# Editing a minibinder against a Bacillaceae replicative helicase loader/inhibitor

The target, a replicative helicase loader/inhibitor or possibly one domain of it: MNKKQTIEVFKTIRDVFPSFEVTQRKIDLWTSLLKNDNPALVMRNTENHLKNEKFPPAIAHISAPKSYEMEKKAYQLKVKKWEEEARGESSSRKISTIESSKER

The starting binder, 76 residues long: PSPEEEEEAKAIAEFRESSRALVESKEFIKMSDEEIAEFVGSFAKDRPLTLRLAMALEKGYDELLDAQAKLRKAAQ

Backbone model:
């Protein structure tokens, strides 16, 4: 993300929270912190936060350098876990007993 | 504490140590606000920007700018 894109994010925040303080220090710092973030994802996270929350976002709420890749990795781990549970009855025999006692 | 919390604390400690060294360097008094911001931002590179890390980096940035202003004033 570049400085112009950081300023667009701040304008979007101020549209909802007019008291959100924008200083040159903040612009410079957030541009540096978000330098490697995908600007479209950062704006999406910003808009989602503004829609769902009652307070202005901190930078951690909108940063997106790896959120797509982290989500993809989490899904891949979830799929692996399902495969292990389906195949790994020997390592989860106690769990299989509990699952048999579920509403079936 | 979790491995993630330990790495976070390590990053914050490294940032604080590097900031102290930067303030003592001959280059610091001549750095622009953007150069100082780039120094600070390098500690968030390739890692999750958590609330705790972000707060430490924001506070440290303000402290570096204030320290630079004091050093420049003392040099007058």
């Amino acid at each position: 993300m570049n400085k112009k894109q950081t300023i667009e994010v701040f304008k979007t925040i101020r549209d909802v929270f007019p008291s959100f303080e924008v200083t040159q220090r903040k612009i410079d710092l957030w541009t540096s912190l978000l330098k490697n973030d995908n600007p479209a994802l950062v704006m999406r996270n910003t808009e989602n936060h503004l829609k769902n929350e009652k307070f202005p976002p901190a930078i951690a709420h909108i940063s997106a350098p790896k959120s797509y890749e982290m989500e993809k990795k989490a899904y891949q781990l979830k799929v692996k876990k399902w495969e292990e549970e389906a195949r790994g009855e020997s390592s989860s025999r106690k769990i299989s007993t509990i699952e048999s006692s579920k509403e079936r | 504490p979790s491995p993630e919390e330990e790495e976070e604390a390590k990053a914050i400690a490294e940032f604080r140590e590097s900031s102290r060294a930067l303030v003592e360097s001959k280059e610091f008094i001549k750095m622009s606000d953007e150069e100082i911001a780039e120094f600070v931002g390098s500690f968030a590179k390739d890692r999750p920007l958590t609330l705790r890390l972000a707060m430490a980096l924001e506070k440290g940035y303000d402290e570096l700018l204030d320290a630079q202003a004091k050093l420049r004033k003392a040099a007058q």

The site centres on a target helix bearing Arg25, Asp28, Leu29, Trp30, Ser32 and Leu33, with target Lys3, Lys35 and a patch around Ile59 nearby. The binder meets it with helices 2 and 3 and the loop between them. All structures and binding effects here are computed, and only experiments could confirm them.

Each step edits the parent sequence, meaning the best design so far. Residues belong to the binder unless marked as the target's.

1. What follows from D46G/Y61F, when loop residue Asp46 grazes target Lys66 and Tyr61 rests against target Arg25 and Leu29? The pair is predicted to be damaging, so the parent sequence stands. Phe61 keeps both partners, and Gly46 brushes target Glu71. The missing hydroxyl or a more flexible loop could be responsible, but the contacts do not settle it.

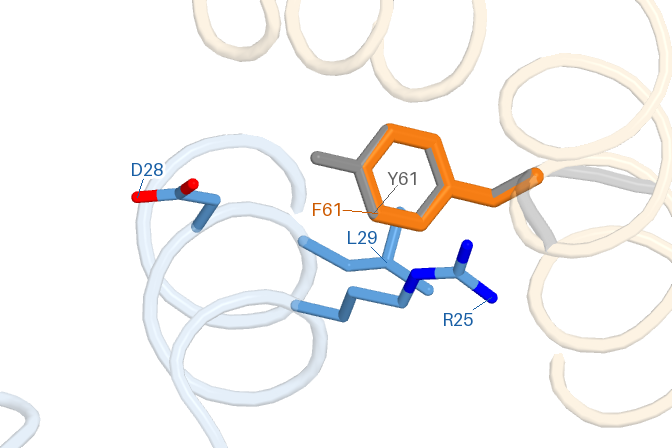
Y61F beside target Arg25 and Leu29, with the old side chain gray, the new one orange and target residues blue. Only one of the repeated predictions is pictured each time, with dashes for its possible hydrogen bonds; the text follows the consensus of the predictions, so the two can differ.

2. How does E34H/E38Y/Y61K/L65Q fare? Glu34 and Glu38 form salt bridges with target Lys3 and Lys35 respectively, while Tyr61 and Leu65 lie against target Arg25. The set is predicted to be severely damaging and is dropped. No reliable complex emerges, plausibly because two charge pairs vanish and a lysine arrives beside the target's positive arginine.

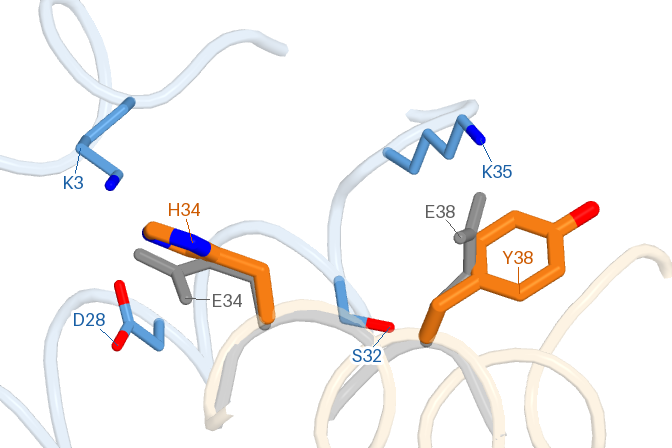
E34H/E38Y overlaid on the earlier pose, near target Lys3, Asp28 and Lys35.

3. What does E34Y/D46Q/L49V/D62N do? Glu34 pairs with target Lys3 and Asp62 with target Arg25; in the loop, Asp46 grazes target Lys66 and Leu49 sits against target Ile59 and Ser63. Heavy damage is predicted, and the edits are discarded. The binder cannot be placed with confidence. Removing two bridging acids and shortening a hydrophobic side chain may weaken several attachments at once.

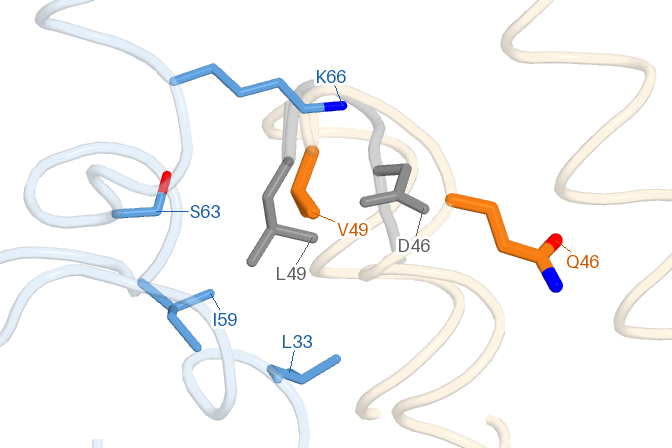
L49V/D46Q overlaid on the earlier pose, near target Ile59, Ser63 and Lys66.

4. What happens when E38Q/L49E replaces the acid paired with target Lys35 and the leucine on target Ile59 and Ser63? This step is predicted to be very damaging and is not kept. There is no dependable structure to inspect, but a carboxylate is probably costly against a nonpolar patch, and neutral Gln38 cannot form a salt bridge.

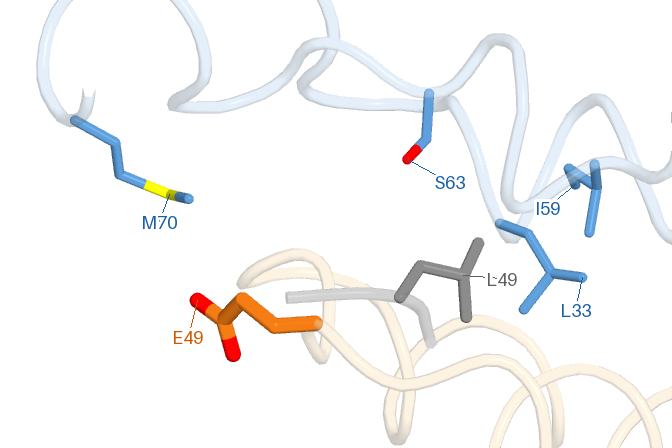
L49E overlaid on the earlier pose, near target Leu33, Ile59 and Ser63.

5. How does helix 2 respond to F39Y/G41A, given that Phe39 has no lasting target contact and Gly41 only skims target Ser32 and Leu33? The pair is predicted to be advantageous and enters the parent sequence. Ala41 now nestles against both target residues, while Tyr39 stays off the interface. Ala37 loses its backbone hydrogen bond to target Ser32, and Leu49 leaves target Ser63. The added methyl probably fills a small gap and steadies the helix, although Tyr39 may also contribute.

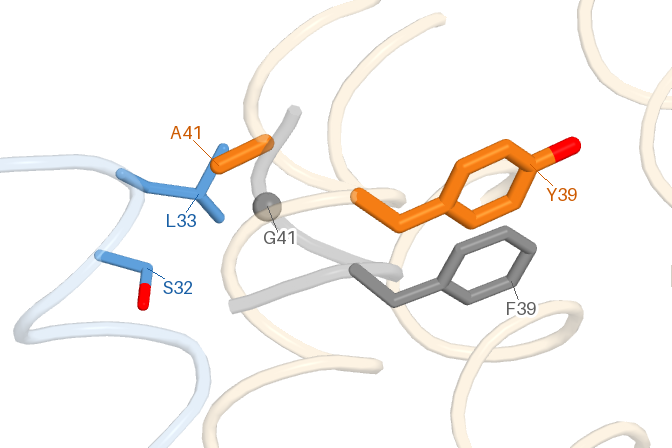
G41A/F39Y with target Ser32 and Leu33.

6. What comes of D46L/R47M/Y61D/L65Q? The two loop residues have no regular partners, whereas Tyr61 covers target Arg25 and Leu29 and Leu65 adjoins the same arginine. The combination is predicted to be severely damaging and is set aside. No trustworthy pose results. Although aspartate could attract arginine, losing the ring and the leucine probably strips away needed packing.

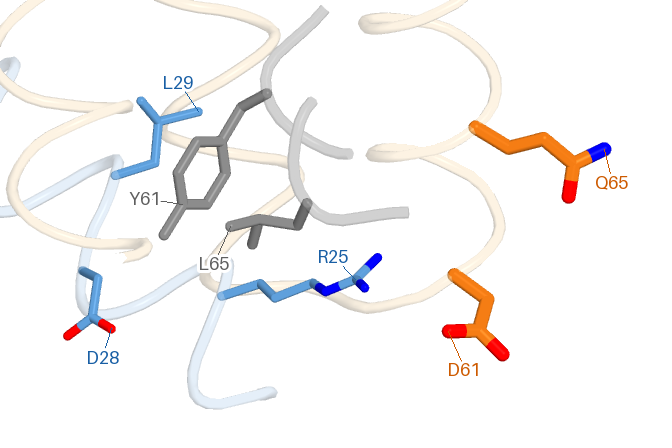
Y61D/L65Q overlaid on the earlier pose, near target Arg25, Asp28 and Leu29.

7. What is the effect of A21R/E38D, with Ala21 off the interface in helix 1 and Glu38 now only brushing target Ser32 and Lys35? Predicted to be advantageous, both edits are carried forward. Asp38 hydrogen-bonds to target Ser32, and Arg21 finds no consistent partner. The shorter acid seems better placed to meet the serine hydroxyl, though an indirect effect of Arg21 remains possible.

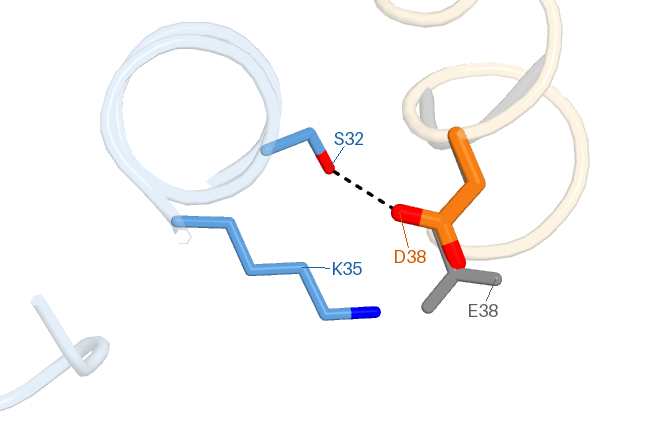
E38D with target Ser32 and Lys35.

8. Where does A41F/L51P/D66E/L71A lead? Ala41 fits against target Ser32 and Leu33, Leu51 meets target Ala60 and His61, Asp66 pairs with target Arg25, and Leu71 has no stable contact. The set is predicted to be highly damaging, leaving the parent sequence unchanged. The modelled placement is unreliable. Phenylalanine may crowd a space suited to alanine, and proline may distort the start of helix 3.

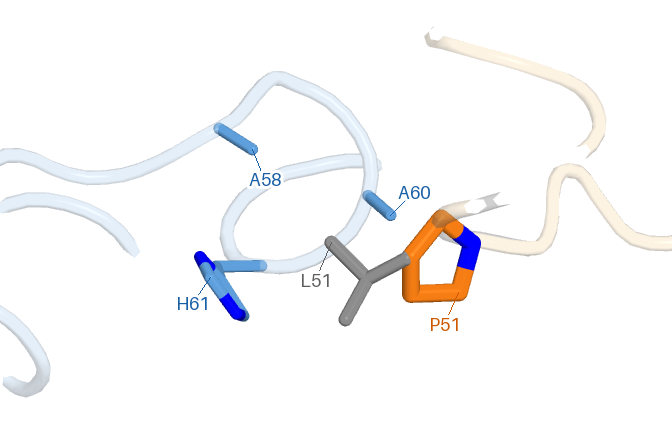
L51P overlaid on the earlier pose, near target Ala58, Ala60 and His61.

9. How does D38V/A44K/D62N/D66E compare, where Asp38 bonds to target Ser32, Ala44 skims target Leu33, and Asp62 and Asp66 both bridge to target Arg25? It is predicted to be damaging and is dropped. Val38 merely grazes the serine, and neither Asn62 nor Glu66 holds the arginine. Lys44 leans on target Leu33, and contacts appear elsewhere, including a hydrogen bond from Tyr61 to the backbone of target Arg25. These gains apparently fail to repay the lost polar interactions.

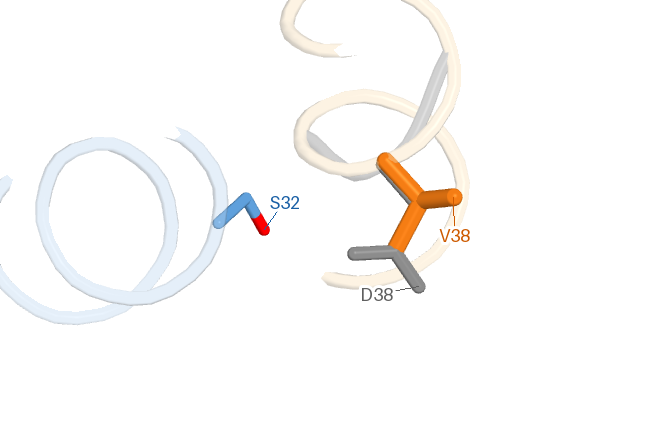
D38V with target Ser32.

10. What about S19V/F28L/A54G/A56V, where only Ala54 reaches the target, lightly touching its Ile59? The edits are predicted to be tolerated, with essentially no change, and the parent sequence is retained. Gly54 keeps the faint contact and the other three stay disengaged, which fits a largely unaltered interface.

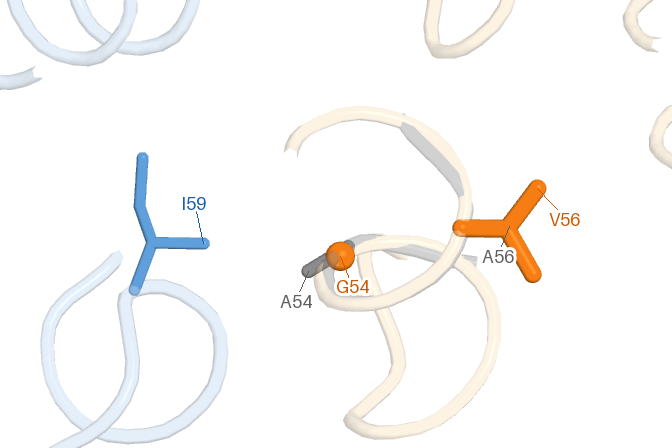
A54G/A56V with target Ile59.

11. What does D38E/D46G bring, given that Asp38 hydrogen-bonds to target Ser32 and Asp46 has no regular partner? The prediction is that it is damaging, so neither edit stays. Glu38 forms a salt bridge with target Lys35 in place of the serine bond, Gly46 remains free, and the binder shifts. The longer acid may fit less well, but D46G also featured in step 1 and could share the blame.

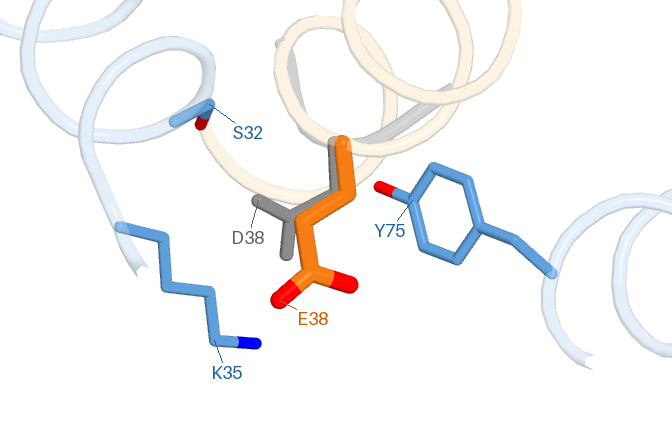
D38E with target Ser32, Lys35 and Tyr75.

12. How does E6R/A56V/Y61F/D62E turn out? Glu6 and Ala56 lie off the interface, Tyr61 rests on target Arg25 and Leu29, and Asp62 pairs with that arginine. This variant is predicted to be damaging and is passed over. Phe61 keeps its packing, and Glu62 both bridges to and lies against the arginine, so the contacts offer no clear cause. The recurrence of Y61F from step 1 suggests, without proving, that the hydroxyl matters.

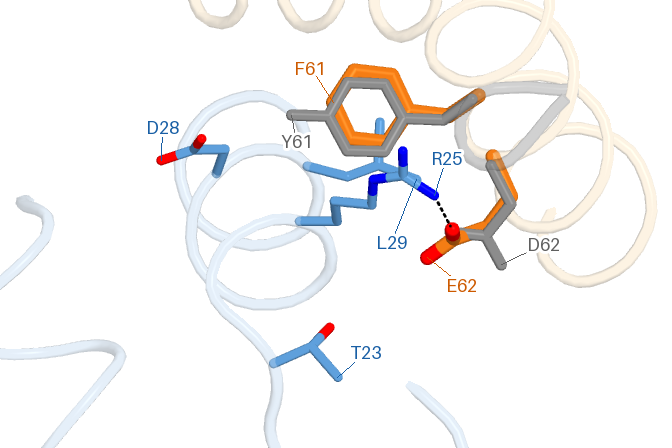
Y61F/D62E with target Thr23, Arg25, Asp28 and Leu29.

13. What results from K30R/A54G/K59R/Q68K, when Ala54 grazes target Ile59 and the other three have no lasting contact? The set is predicted to be advantageous and becomes part of the parent sequence. The new residues touch nothing more than the old ones did, but Asp33 no longer sits close to target Asp28. Relief of that repulsion may help. No single edit can be credited, and A54G was also present in the neutral step 10.

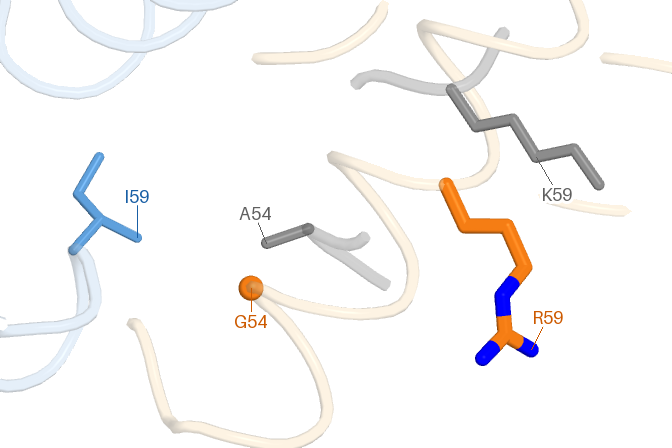
A54G/K59R with target Ile59.

14. What happens with E34D/L49F? Glu34 bridges to target Lys3 while lying near target Asp28, and Leu49 now sits against target Leu33 and Ile59. Severe damage is predicted, and the pair is rejected. Asp34 keeps the same charged neighbours, while Phe49 extends its contacts to target Ala60 and Ser63. The loss is not evident from these contacts; the ring may fit awkwardly, or the shorter acid may strain its salt bridge.

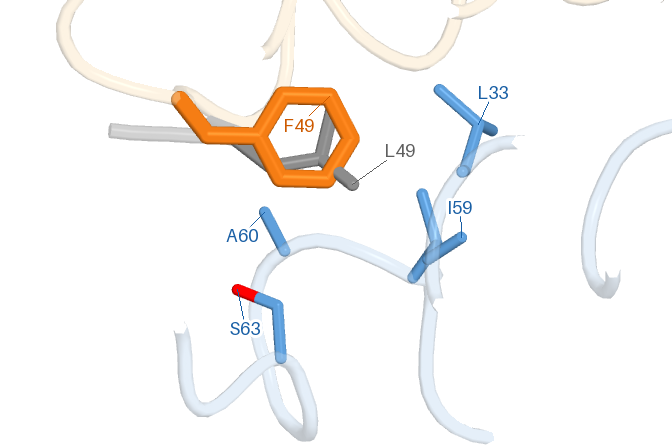
L49F with target Leu33, Ile59, Ala60 and Ser63.

15. How does the binder take E4Y/Y61I, with Glu4 free of steady contacts and Tyr61 lying across target Arg25 and Leu29? The pair is predicted to be strongly damaging and is not adopted. No convincing complex is obtained. Branched isoleucine probably cannot reproduce the reach and flat face of the ring, although Tyr4 is not tested separately.

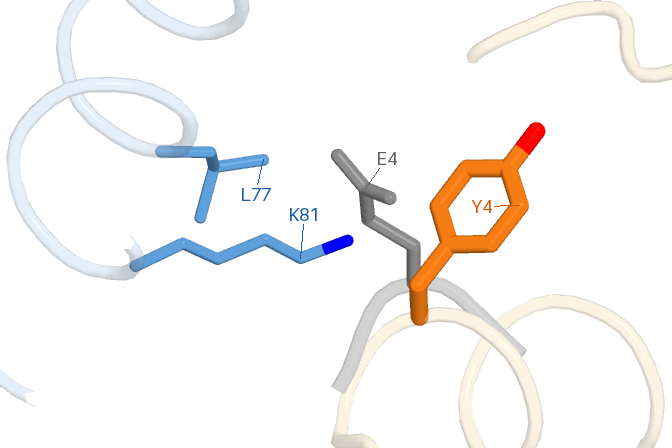
E4Y overlaid on the earlier pose, near target Leu77 and Lys81.

16. What follows A37Q/D46W, where Ala37 sits against target Asp28 and Asp46 now brushes target Met70? These edits are predicted to be damaging, and the parent sequence stays. Gln37 still meets the aspartate and Trp46 reaches target Tyr75, but the binder moves. Glu34 loses its bridge to target Lys3, and Asp38 its bond to target Ser32. Either larger side chain could be drawing helix 2 out of position.

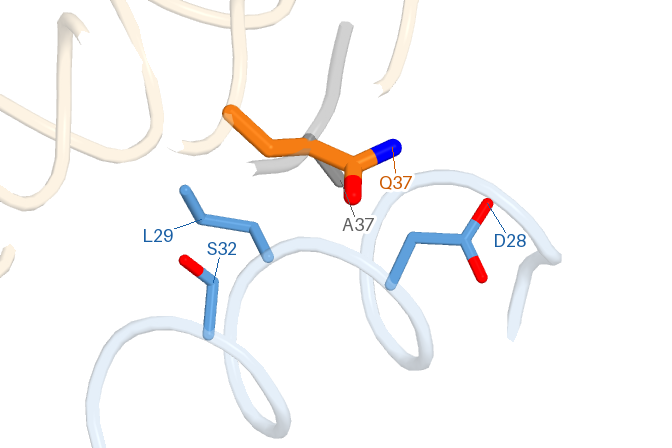
A37Q with target Asp28, Leu29 and Ser32.

17. What does L51F/D66Y change in helix 3? Leu51 lightly touches target Ala58, Ala60 and His61, and Asp66 forms a salt bridge with target Arg25. Predicted to be very damaging, the pair is discarded. Phe51 presses more closely on target Ala58 and His61, while Tyr66 has no stable partner. The lost bridge is a likely cost, though the bulk of Phe51 may add to it.

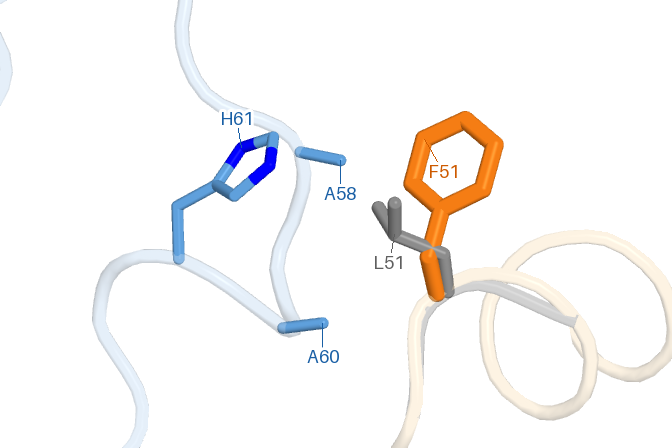
L51F with target Ala58, Ala60 and His61.

18. How does A37N/L51S perform, replacing the alanine on target Asp28 and the leucine that skims target Ala58, Ala60 and His61? It is predicted to be damaging and is left out. Asn37 hydrogen-bonds to target Ser32 and the backbone of target Asp28, and Ser51 keeps the light contacts. As in step 16, Glu34 and Asp38 lose their bonds to target Lys3 and Ser32, suggesting that a larger residue at 37 displaces its neighbours' interactions.

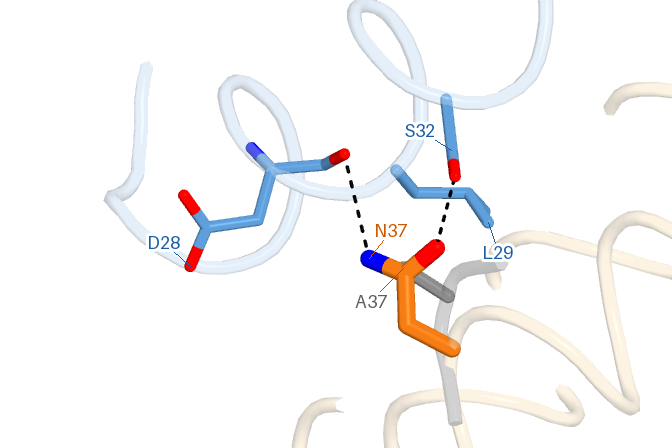
A37N with target Asp28, Leu29 and Ser32.

19. What is the effect of E4S/A41K/L57F/Y61E? Glu4 has no regular partner, Ala41 fits against target Ser32 and Leu33, Leu57 grazes target Leu29 and Leu33, and Tyr61 covers target Arg25 and Leu29. The set is predicted to be severely damaging and is dropped. The binder has no reliable placement, plausibly because charged side chains replace two residues that lie against the target's leucines.

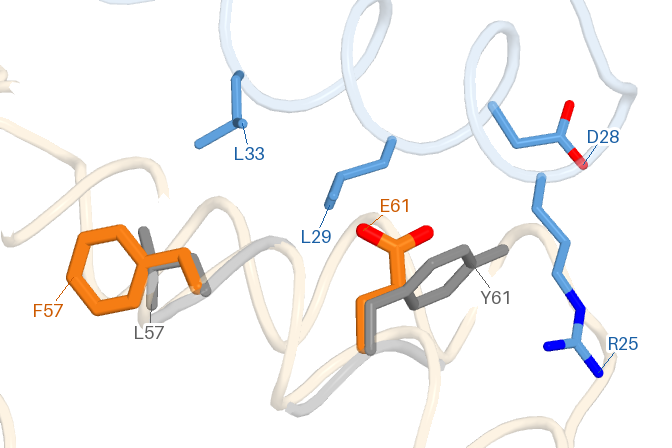
Y61E/L57F overlaid on the earlier pose, near target Arg25, Leu29 and Leu33.

The best design comes from step 13, carries A21R/K30R/E38D/F39Y/G41A/A54G/K59R/Q68K, and is predicted to be far better than the start, with a confidently modelled interface: PSPEEEEEAKAIAEFRESSRRLVESKEFIRMSDEEIADYVASFAKDRPLTLRLGMALERGYDELLDAKAKLRKAAQ

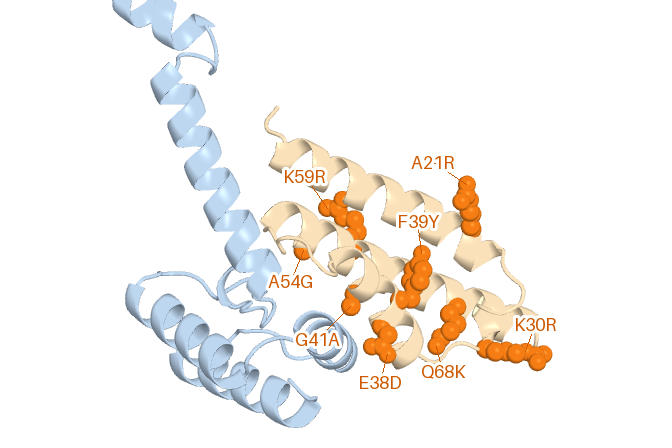
The whole final complex, with the target pale blue, the binder pale orange and side chains that differ from the start as orange spheres.

The predictions favor a binder whose helix 3 surrounds target Arg25, with aspartates at 62 and 66 for its charge and Tyr61 and Leu65 for packing. Tyr61 also joins Val40 and Glu58 on target Leu29, and Glu58 hydrogen-bonds to target Trp30. Every variant that replaces Tyr61, Asp62, Leu65 or Asp66 fares worse, though always alongside other edits.

On helix 2, they favor alanine at 37 and 41, close against target Asp28, Ser32 and Leu33. Acids serve the nearby lysines: Glu34 pairs with target Lys3, and Asp38 reaches both target Ser32 and Lys35 in the final model. In the loop, a medium-sized hydrophobic residue, Leu49, suits target Leu33 and Ile59.

The predictions argue against bulk at 37 or 41, charge at 49 or 61, and giving up salt bridges for extra packing at the edge of the site. More tentatively, they favor keeping Asp33 away from target Asp28. Added contacts alone are a poor guide here, and side chains that fit without disturbing these anchors are the better prospect.